# Substitutions in a nanobody directed at 6-carboxy-5,6,7,8-tetrahydropterin synthase

The surface covered by the binder comprised one face of a helix, the neighbouring strands and loops, and both ends of the target chain. It mixed hydrophobic side chains, notably leucine and methionine, with polar and charged groups. The target was 6-carboxy-5,6,7,8-tetrahydropterin synthase from Lactobacillaceae, and the binder was a 115-residue nanobody.

Target sequence: MSNKVLTYRLRTFINATHAVRWQGVQGVAHPHTWELILDIQPMTYPQPMKFEDIETVINDSIAVFSGEFLNTVAPFDDINPTLENFAEVLFDILTTALLKISCQLLDLSVGESPTRFINIALAQD

Starting nanobody: QLQLVESGGGLVQAGGSMRLSCAASRNSRVNVMGWHRQAPGKQRELVAKIANKATAYADSVKGRFTISRDNTKNTVYLQMNSLKVEDTAVYYCAALKPYVPYYYWGQGTQVTVSS

Predicted structure:
Amino acid sequence: MSNKVLTYRLRTFINATHAVRWQGVQGVAHPHTWELILDIQPMTYPQPMKFEDIETVINDSIAVFSGEFLNTVAPFDDINPTLENFAEVLFDILTTALLKISCQLLDLSVGESPTRFINIALAQD
Amino acid sequence: QLQLVESGGGLVQAGGSMRLSCAASRNSRVNVMGWHRQAPGKQRELVAKIANKATAYADSVKGRFTISRDNTKNTVYLQMNSLKVEDTAVYYCAALKPYVPYYYWGQGTQVTVSS
């Protein structure tokens, strides 16, 4: 058994506008180029995967947000489209999509700007 | 270190239902859990897997089998409905920890579907 773990690190972007709600009232709309950084572990190791195949799965799964006002796109027509909530929803969407190609999403960083990121990672023992 | 304890197998008539359970060690952080099966003379095959809320199924069981998970008990379930003789196999629980390069396996439980 190898004591090494292969992971793929991929970066992609979503251009979308959001308006955080304050006590149910929609605030000022702000456009962002949201940066996503994914650490992905294939369950097919040692058989290699093509980056293009993984990238297609990622980009197709998040395309619904691209160029949109998040507040009008489910689930953000109900859930407040904060950075934290967007990251949680993206983690779930990406996990679902990547599982179909036998990949485990280990870590997701979502940035609303180059200096403001949050990170969601699977807990380890 | 990670232990998987399977239960729920046995004999069932075709068309019947059966539920399998697999509990992982409560202190272990397990991301992907699932079920594989091995029929006599055949290779082990994926039946169903679950990670977070995401599920995936083998084509041969879609619509008949449902995988679910109780994260508070670190336990995965396989509900098997509309069982067929072809579903007869040893069913193995499988788990994958984050960043661990190999699967953990249960000891297996026999499911026998009689016509």

Every structure and effect reported here came from computational prediction rather than measurement. Numbering is sequential along each chain and follows no antibody scheme.

Initially, the binder's CDR1 loop lay against the target's C-terminal tail, Met43 and Gln104, CDR2 faced the helix bearing Leu99, and CDR3 ran past Gln41 and touched both terminal regions. Each variant was built on the baseline, the best design at that point, and its substitutions were carried forward only if it ranked higher.

## A51T

Binder Ala51 in CDR2 rested against target Leu99. The predicted consequence of A51T for complex formation was a large loss. No reliable binding pose emerged, suggesting that the space beside the helix accommodated a methyl group but not a branched, partly polar threonine.

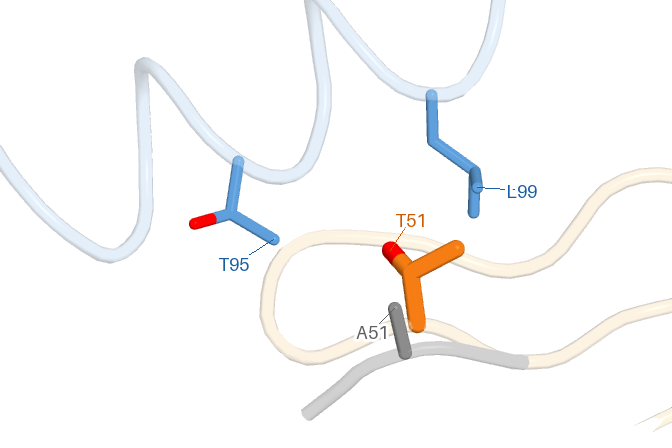
A51T overlaid on the baseline pose near target Thr95 and Leu99, with the old side chain gray, the new one orange and target residues blue. In every panel, a dashed line is a polar contact in that particular model; the text goes by what most predictions agree on, which may be fewer bonds.

## Y102I

Binder Tyr102 in CDR3 had no consistent contact with the target. With Y102I, predicted affinity was neither appreciably raised nor lowered. Isoleucine also found no partner, although binder Val32 now reached target Leu99. Position 102 probably contributed little to the interface.

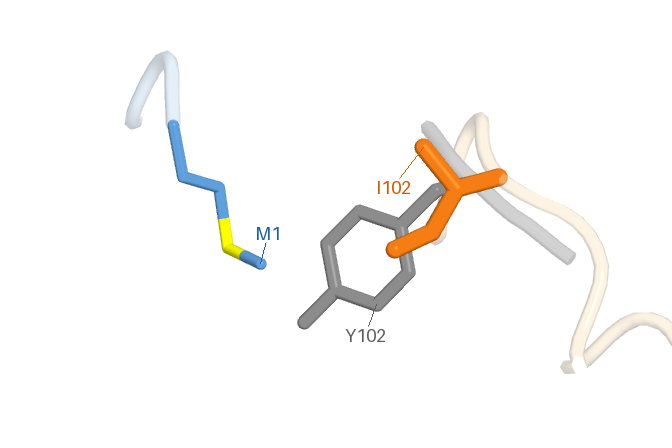
Y102I, shown with target Met1.

## K53N, T55I and Y103V

In CDR2, binder Lys53 and Thr55 grazed target Asp92 and Leu99, respectively, while Tyr103 in CDR3 lay against target Met43. K53N, T55I and Y103V together left the binder about equally potent in the prediction. Ile55 still grazed the target, but Asn53 and Val103 made no lasting contact. The lost interactions seemed dispensable, although opposing effects could have cancelled.

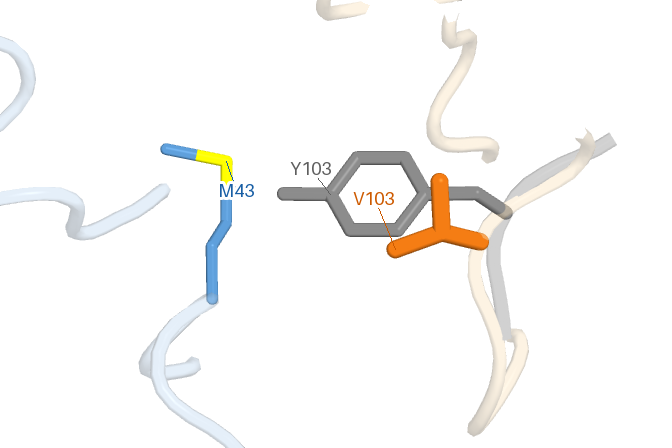
Y103V beside target Met43.

## N52R, K97L and P98S

Binder Asn52 in CDR2 hydrogen-bonded to target Asp92. In CDR3, Lys97 formed a salt bridge with target Asp125, and Pro98 leaned on target Leu122. With N52R, K97L and P98S present, the binder's hold was predicted to loosen greatly. The complex could not be modelled with confidence. Crowding by arginine, loss of the charge pair or a floppier loop without proline could each have contributed.

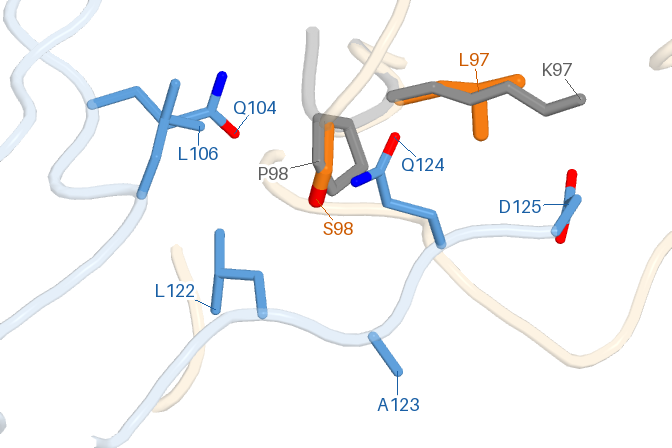
P98S and K97L overlaid on the baseline pose near target Leu122, Gln124 and Asp125.

## L96T, P98T and Y102V

Within CDR3, binder Leu96 touched target Met43, Pro98 touched target Leu122, and Tyr102 had no regular partner. The expected effect of L96T, P98T and Y102V on affinity was detrimental. The pose became uncertain, plausibly because polar threonines replaced side chains that had met hydrophobic surfaces, though neither was tested alone.

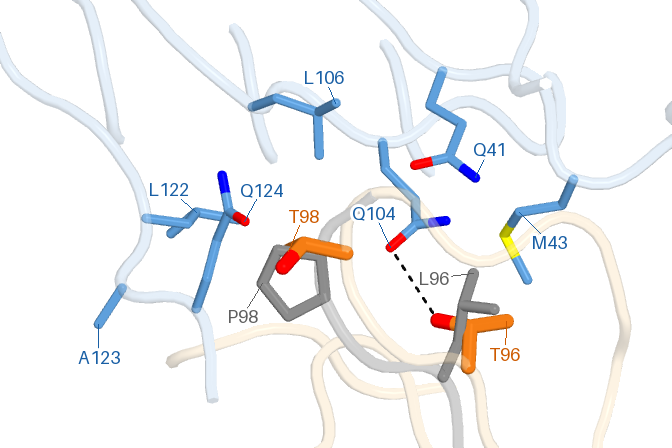
P98T and L96T near target Met43, Gln104 and Leu122.

## A56D

Binder Ala56 in CDR2 only brushed target Leu99. For complex formation, A56D brought a large predicted gain, and the variant became the baseline. Asp56 lay against target Lys100, while binder Val32 reached target Leu99 and binder Tyr103 hydrogen-bonded to the backbone of target Met43. A carboxylate near the lysine probably offered favourable electrostatics, although no salt bridge was seen.

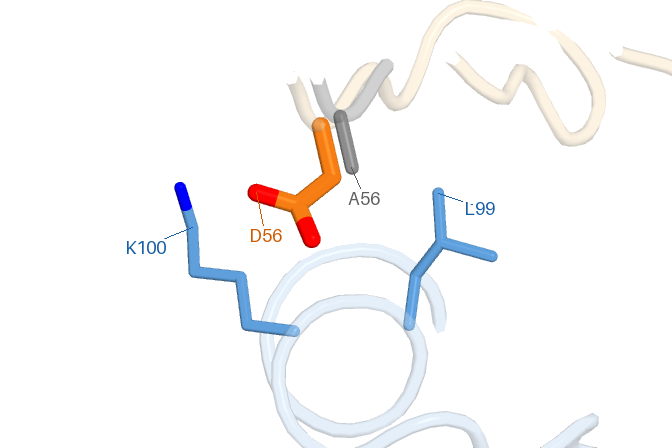
A56D beside target Leu99 and Lys100.

## R29I, L96F and Y99R

Binder Arg29 in CDR1 lay along target Ala123 to Asp125. In CDR3, Leu96 touched target Met43, and Tyr99 met target Leu106 and Gln124 while its backbone bonded to target Gln41. R29I, L96F and Y99R raised the predicted affinity, and all three entered the baseline.

Ile29 and Arg99 preserved their predecessors' contacts, whereas Phe96 extended to target Gln41 and Gln104. Binder Pro101 gained target Lys4, although some contacts lapsed, including a hydrogen bond from binder Lys49 to target Ser102. The broader aromatic surface may have helped, but its contribution could not be separated.

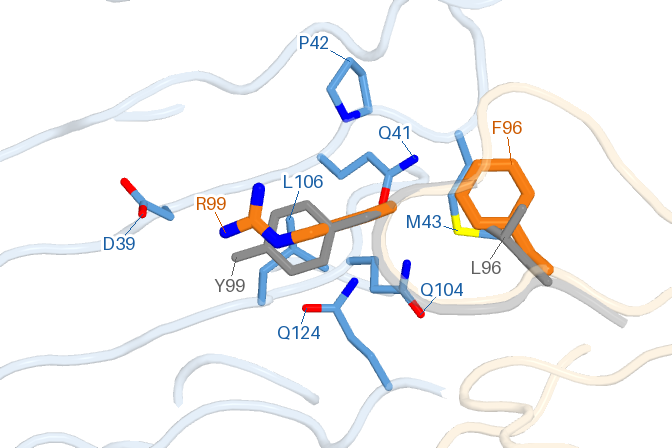
Y99R and L96F among target Gln41, Met43, Gln104, Leu106 and Gln124.

## V32A

Binder Val32 in CDR1 spanned target Met43 and Leu99. V32A was predicted to render the binder less potent. Alanine reached only the methionine, and hydrogen bonds regained elsewhere did not compensate. Valine's methyl branches probably served to join the two hydrophobic patches.

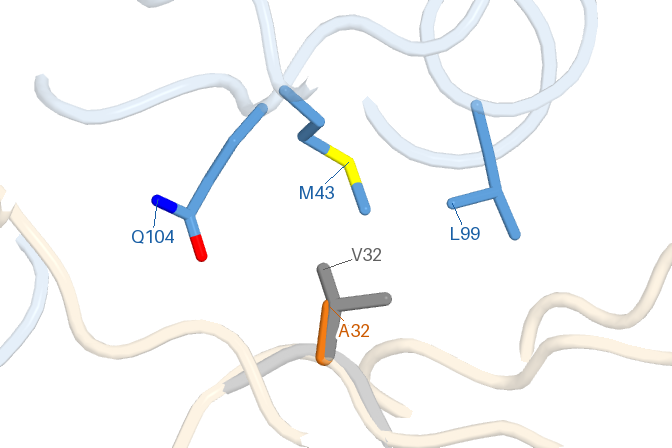
V32A with target Met43, Leu99 and Gln104.

## K97D

Binder Lys97 paired with Asp125, the target's last residue. Once K97D was introduced, the modelled hold loosened sharply. No dependable pose remained, consistent with an attractive charge pair being replaced by repulsion between carboxylates.

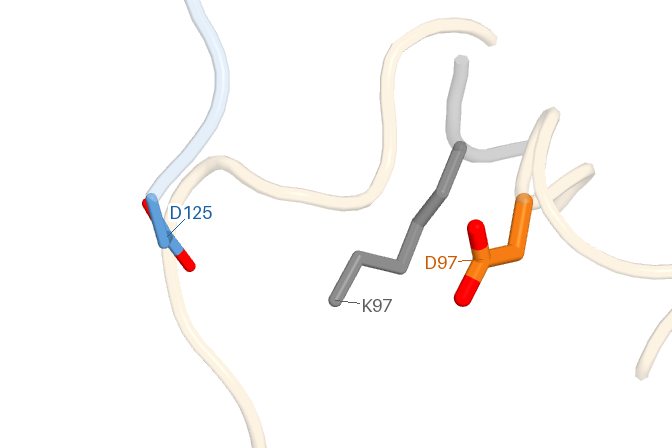
K97D opposite target Asp125.

## N31S, I50M and F96H

Binder Asn31 in CDR1 hydrogen-bonded to target Gln104 and lay against both it and Leu122. Ile50 in CDR2 skimmed target Leu99, and Phe96 covered target Gln41, Met43 and Gln104. The computed effect of N31S, I50M and F96H on affinity was unfavourable.

Ser31 retained only the hydrogen bond, and Met50 stayed peripheral. His96 touched target Met43 and Tyr45 and hydrogen-bonded to target Tyr45 and Gln104. The new polar interactions apparently failed to repay the lost packing, though no single substitution could be blamed.

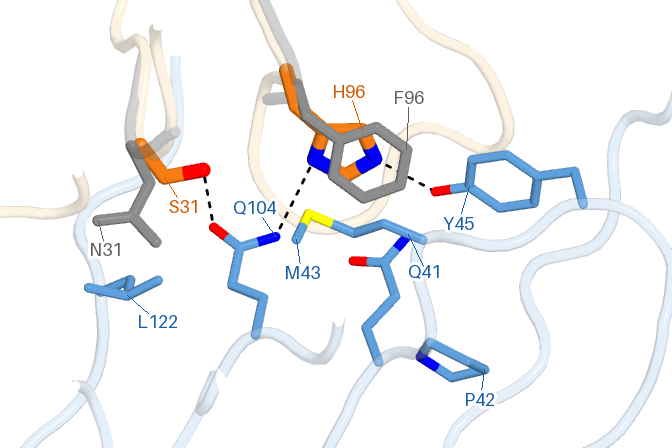
F96H and N31S near target Met43, Tyr45, Gln104 and Leu122.

## A54I

Binder Ala54 in CDR2 sat against target Thr95 and Thr96. A54I resulted in a predicted loss for complex formation. Isoleucine kept both contacts, but binder Ala51 parted from target Leu99 and binder Pro101 from target Lys4. The added bulk may have propped CDR2 away from the helix.

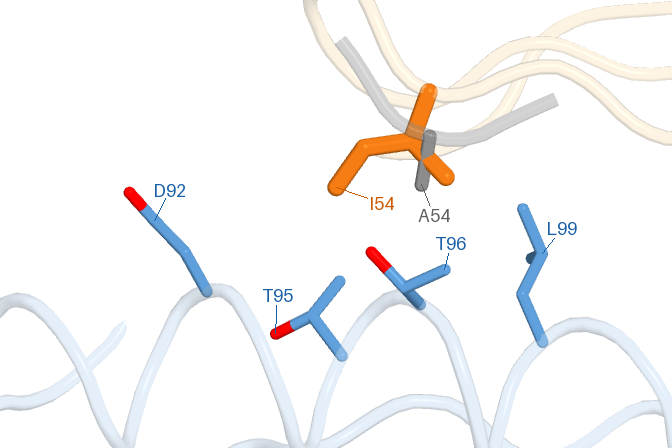
A54I facing target Asp92, Thr95, Thr96 and Leu99.

## N52F, D56R and F96V

Binder Asn52 by now only grazed target Asp92, Asp56 met target Lys100, and Phe96 covered the patch around target Met43. N52F, D56R and F96V lowered the predicted affinity greatly, and the binder could not be placed reliably. Arginine may have repelled the target lysine, but greater bulk at position 52 and reduced coverage at 96 were also possible causes.

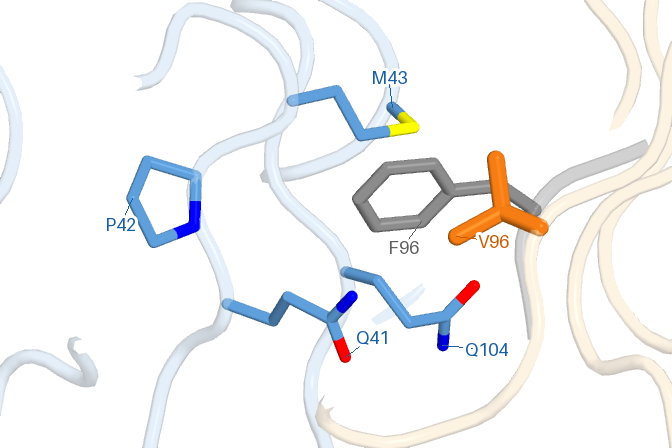
F96V near target Gln41, Pro42, Met43 and Gln104.

## I50V

Binder Ile50 made only marginal contact with target Leu99. After I50V, the binder was expected to be about as potent as the baseline. Valine remained marginal, and binder Pro101 lost contact with target Lys4. The deleted methyl group presumably did little at the interface.

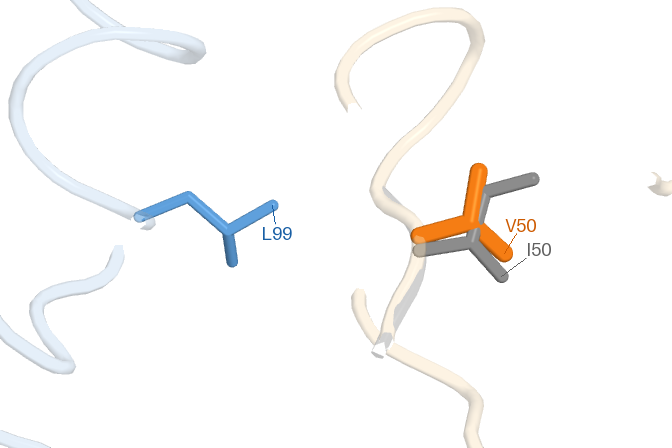
I50V beside target Leu99.

## Y103A

Binder Tyr103 rested on target Met43. With Y103A in place, the hold was predicted to tighten, and this variant became the baseline. Alanine made no persistent contact, while binder Val32 regained target Gln104 and binder Phe96 lost target Gln41.

These contacts did not clearly explain the gain. Removing the ring may have let neighbouring residues settle, although the earlier variant containing Y103V, on a different background, had been neutral.

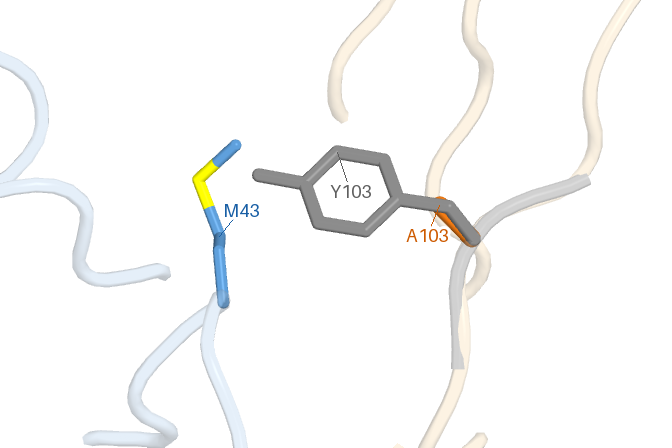
Y103A beside target Met43.

## K49W

Binder Lys49 in CDR2 lay against target Leu99 and hydrogen-bonded to its backbone and to target Ser102. The predicted effect of K49W on affinity was detrimental. Tryptophan touched target Met43 instead, and binder Ala51 lost target Leu99. A rigid indole probably could not reproduce the way a flexible lysine reached the oxygen atoms at the end of the helix.

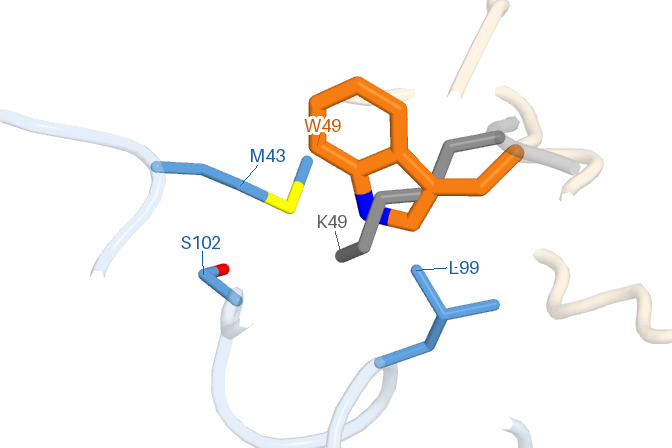
K49W with target Met43, Leu99 and Ser102.

## T55Q, F96Y and R99W

Binder Thr55 brushed target Leu99 and Lys100, and Phe96 rested on target Met43. Binder Arg99 touched target Leu106 and Gln124, hydrogen-bonding to the latter. T55Q, F96Y and R99W made essentially no difference to predicted complex formation.

Gln55 stayed peripheral, and Tyr96 kept the methionine contact. Trp99 lost the bond to target Gln124 but added target Val5 and Thr7, retaining the backbone bond to target Gln41. Position 99 thus seemed tolerant of different large side chains.

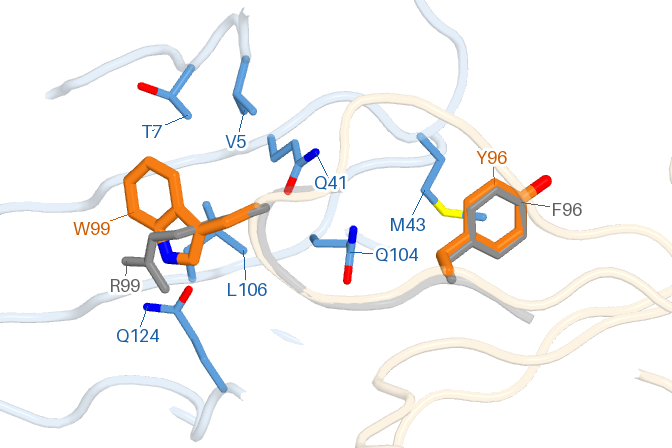
R99W and F96Y among target Val5, Thr7, Met43, Leu106 and Gln124.

## I29R, V32A and F96A

Binder Ile29 followed the target's tail, Val32 touched target Met43, Leu99 and Gln104, and Phe96 shared that methionine. I29R, V32A and F96A lowered the computed affinity steeply.

Arg29 kept the tail contacts and bonded to the backbone of target Gln124, and binder Arg99 gained a salt bridge to target Asp39. However, Ala32 retained only target Met43, and Ala96 scarcely reached target Gln104. Loss of central hydrophobic packing probably outweighed the polar gains, in keeping with V32A alone.

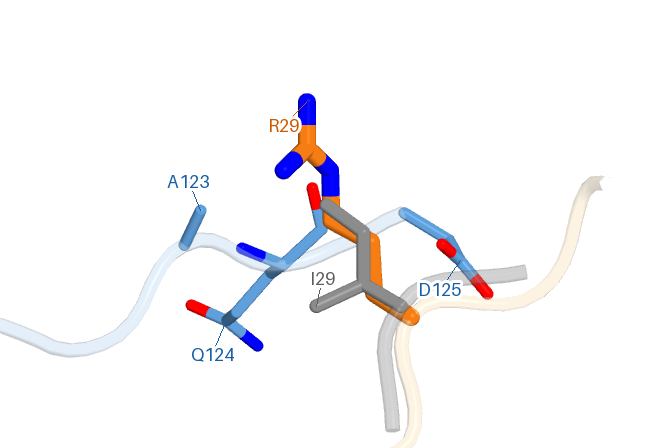
I29R alongside target Ala123, Gln124 and Asp125.

## N27D

Binder Asn27 in CDR1 made only glancing contact with target Asp125. N27D left predicted binding potency about unchanged. Aspartate stayed equally peripheral, probably too far away for its charge to matter.

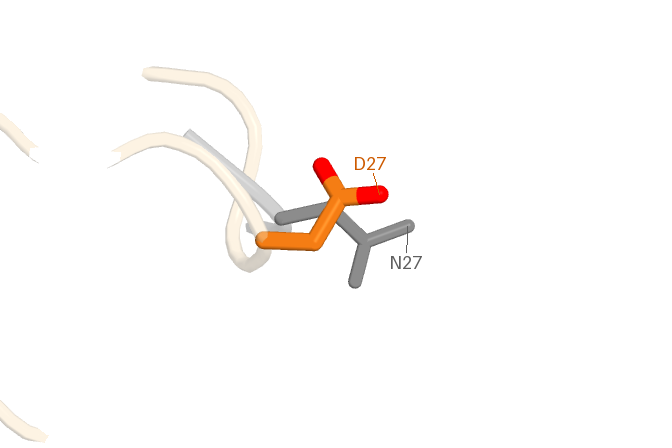
N27D, with no target residue near enough to be drawn.

## The resulting design

The best design overall was the Y103A variant, which also carried R29I, A56D, L96F and Y99R. It was predicted to bind far better than the starting nanobody, and its interface was modelled with confidence.

Final nanobody: QLQLVESGGGLVQAGGSMRLSCAASRNSIVNVMGWHRQAPGKQRELVAKIANKATDYADSVKGRFTISRDNTKNTVYLQMNSLKVEDTAVYYCAAFKPRVPYAYWGQGTQVTVSS

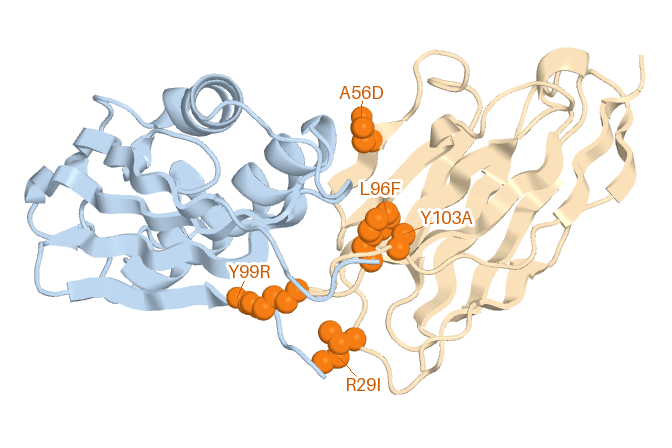
The final complex, with the target pale blue, the binder pale orange and side chains that differ from the start as orange spheres.

Along the target helix, the predictions favoured small side chains at binder positions 51 and 54, a lysine at 49 to bond with target Leu99 and Ser102, and an aspartate at 56 beside target Lys100. Around target Met43 they favoured valine at 32 and apparently a large hydrophobic or aromatic residue at 96, although that position was never varied alone. Nearby, alanine was preferred to tyrosine at 103.

At the target's tail, the predictions favoured binder Lys97 opposite Asp125. Binder Ile29, Asn31 and Pro98 supplied further packing there, and the backbone at 99 and 100 bonded to target Gln41, though none of these roles was tested in isolation. Binder positions 27, 50 and 102 tolerated the single substitutions tried. The predictions argued against added bulk facing the helix, tryptophan at 49, negative charge at 97 and thinning of the hydrophobic centre, even where new polar contacts appeared in exchange.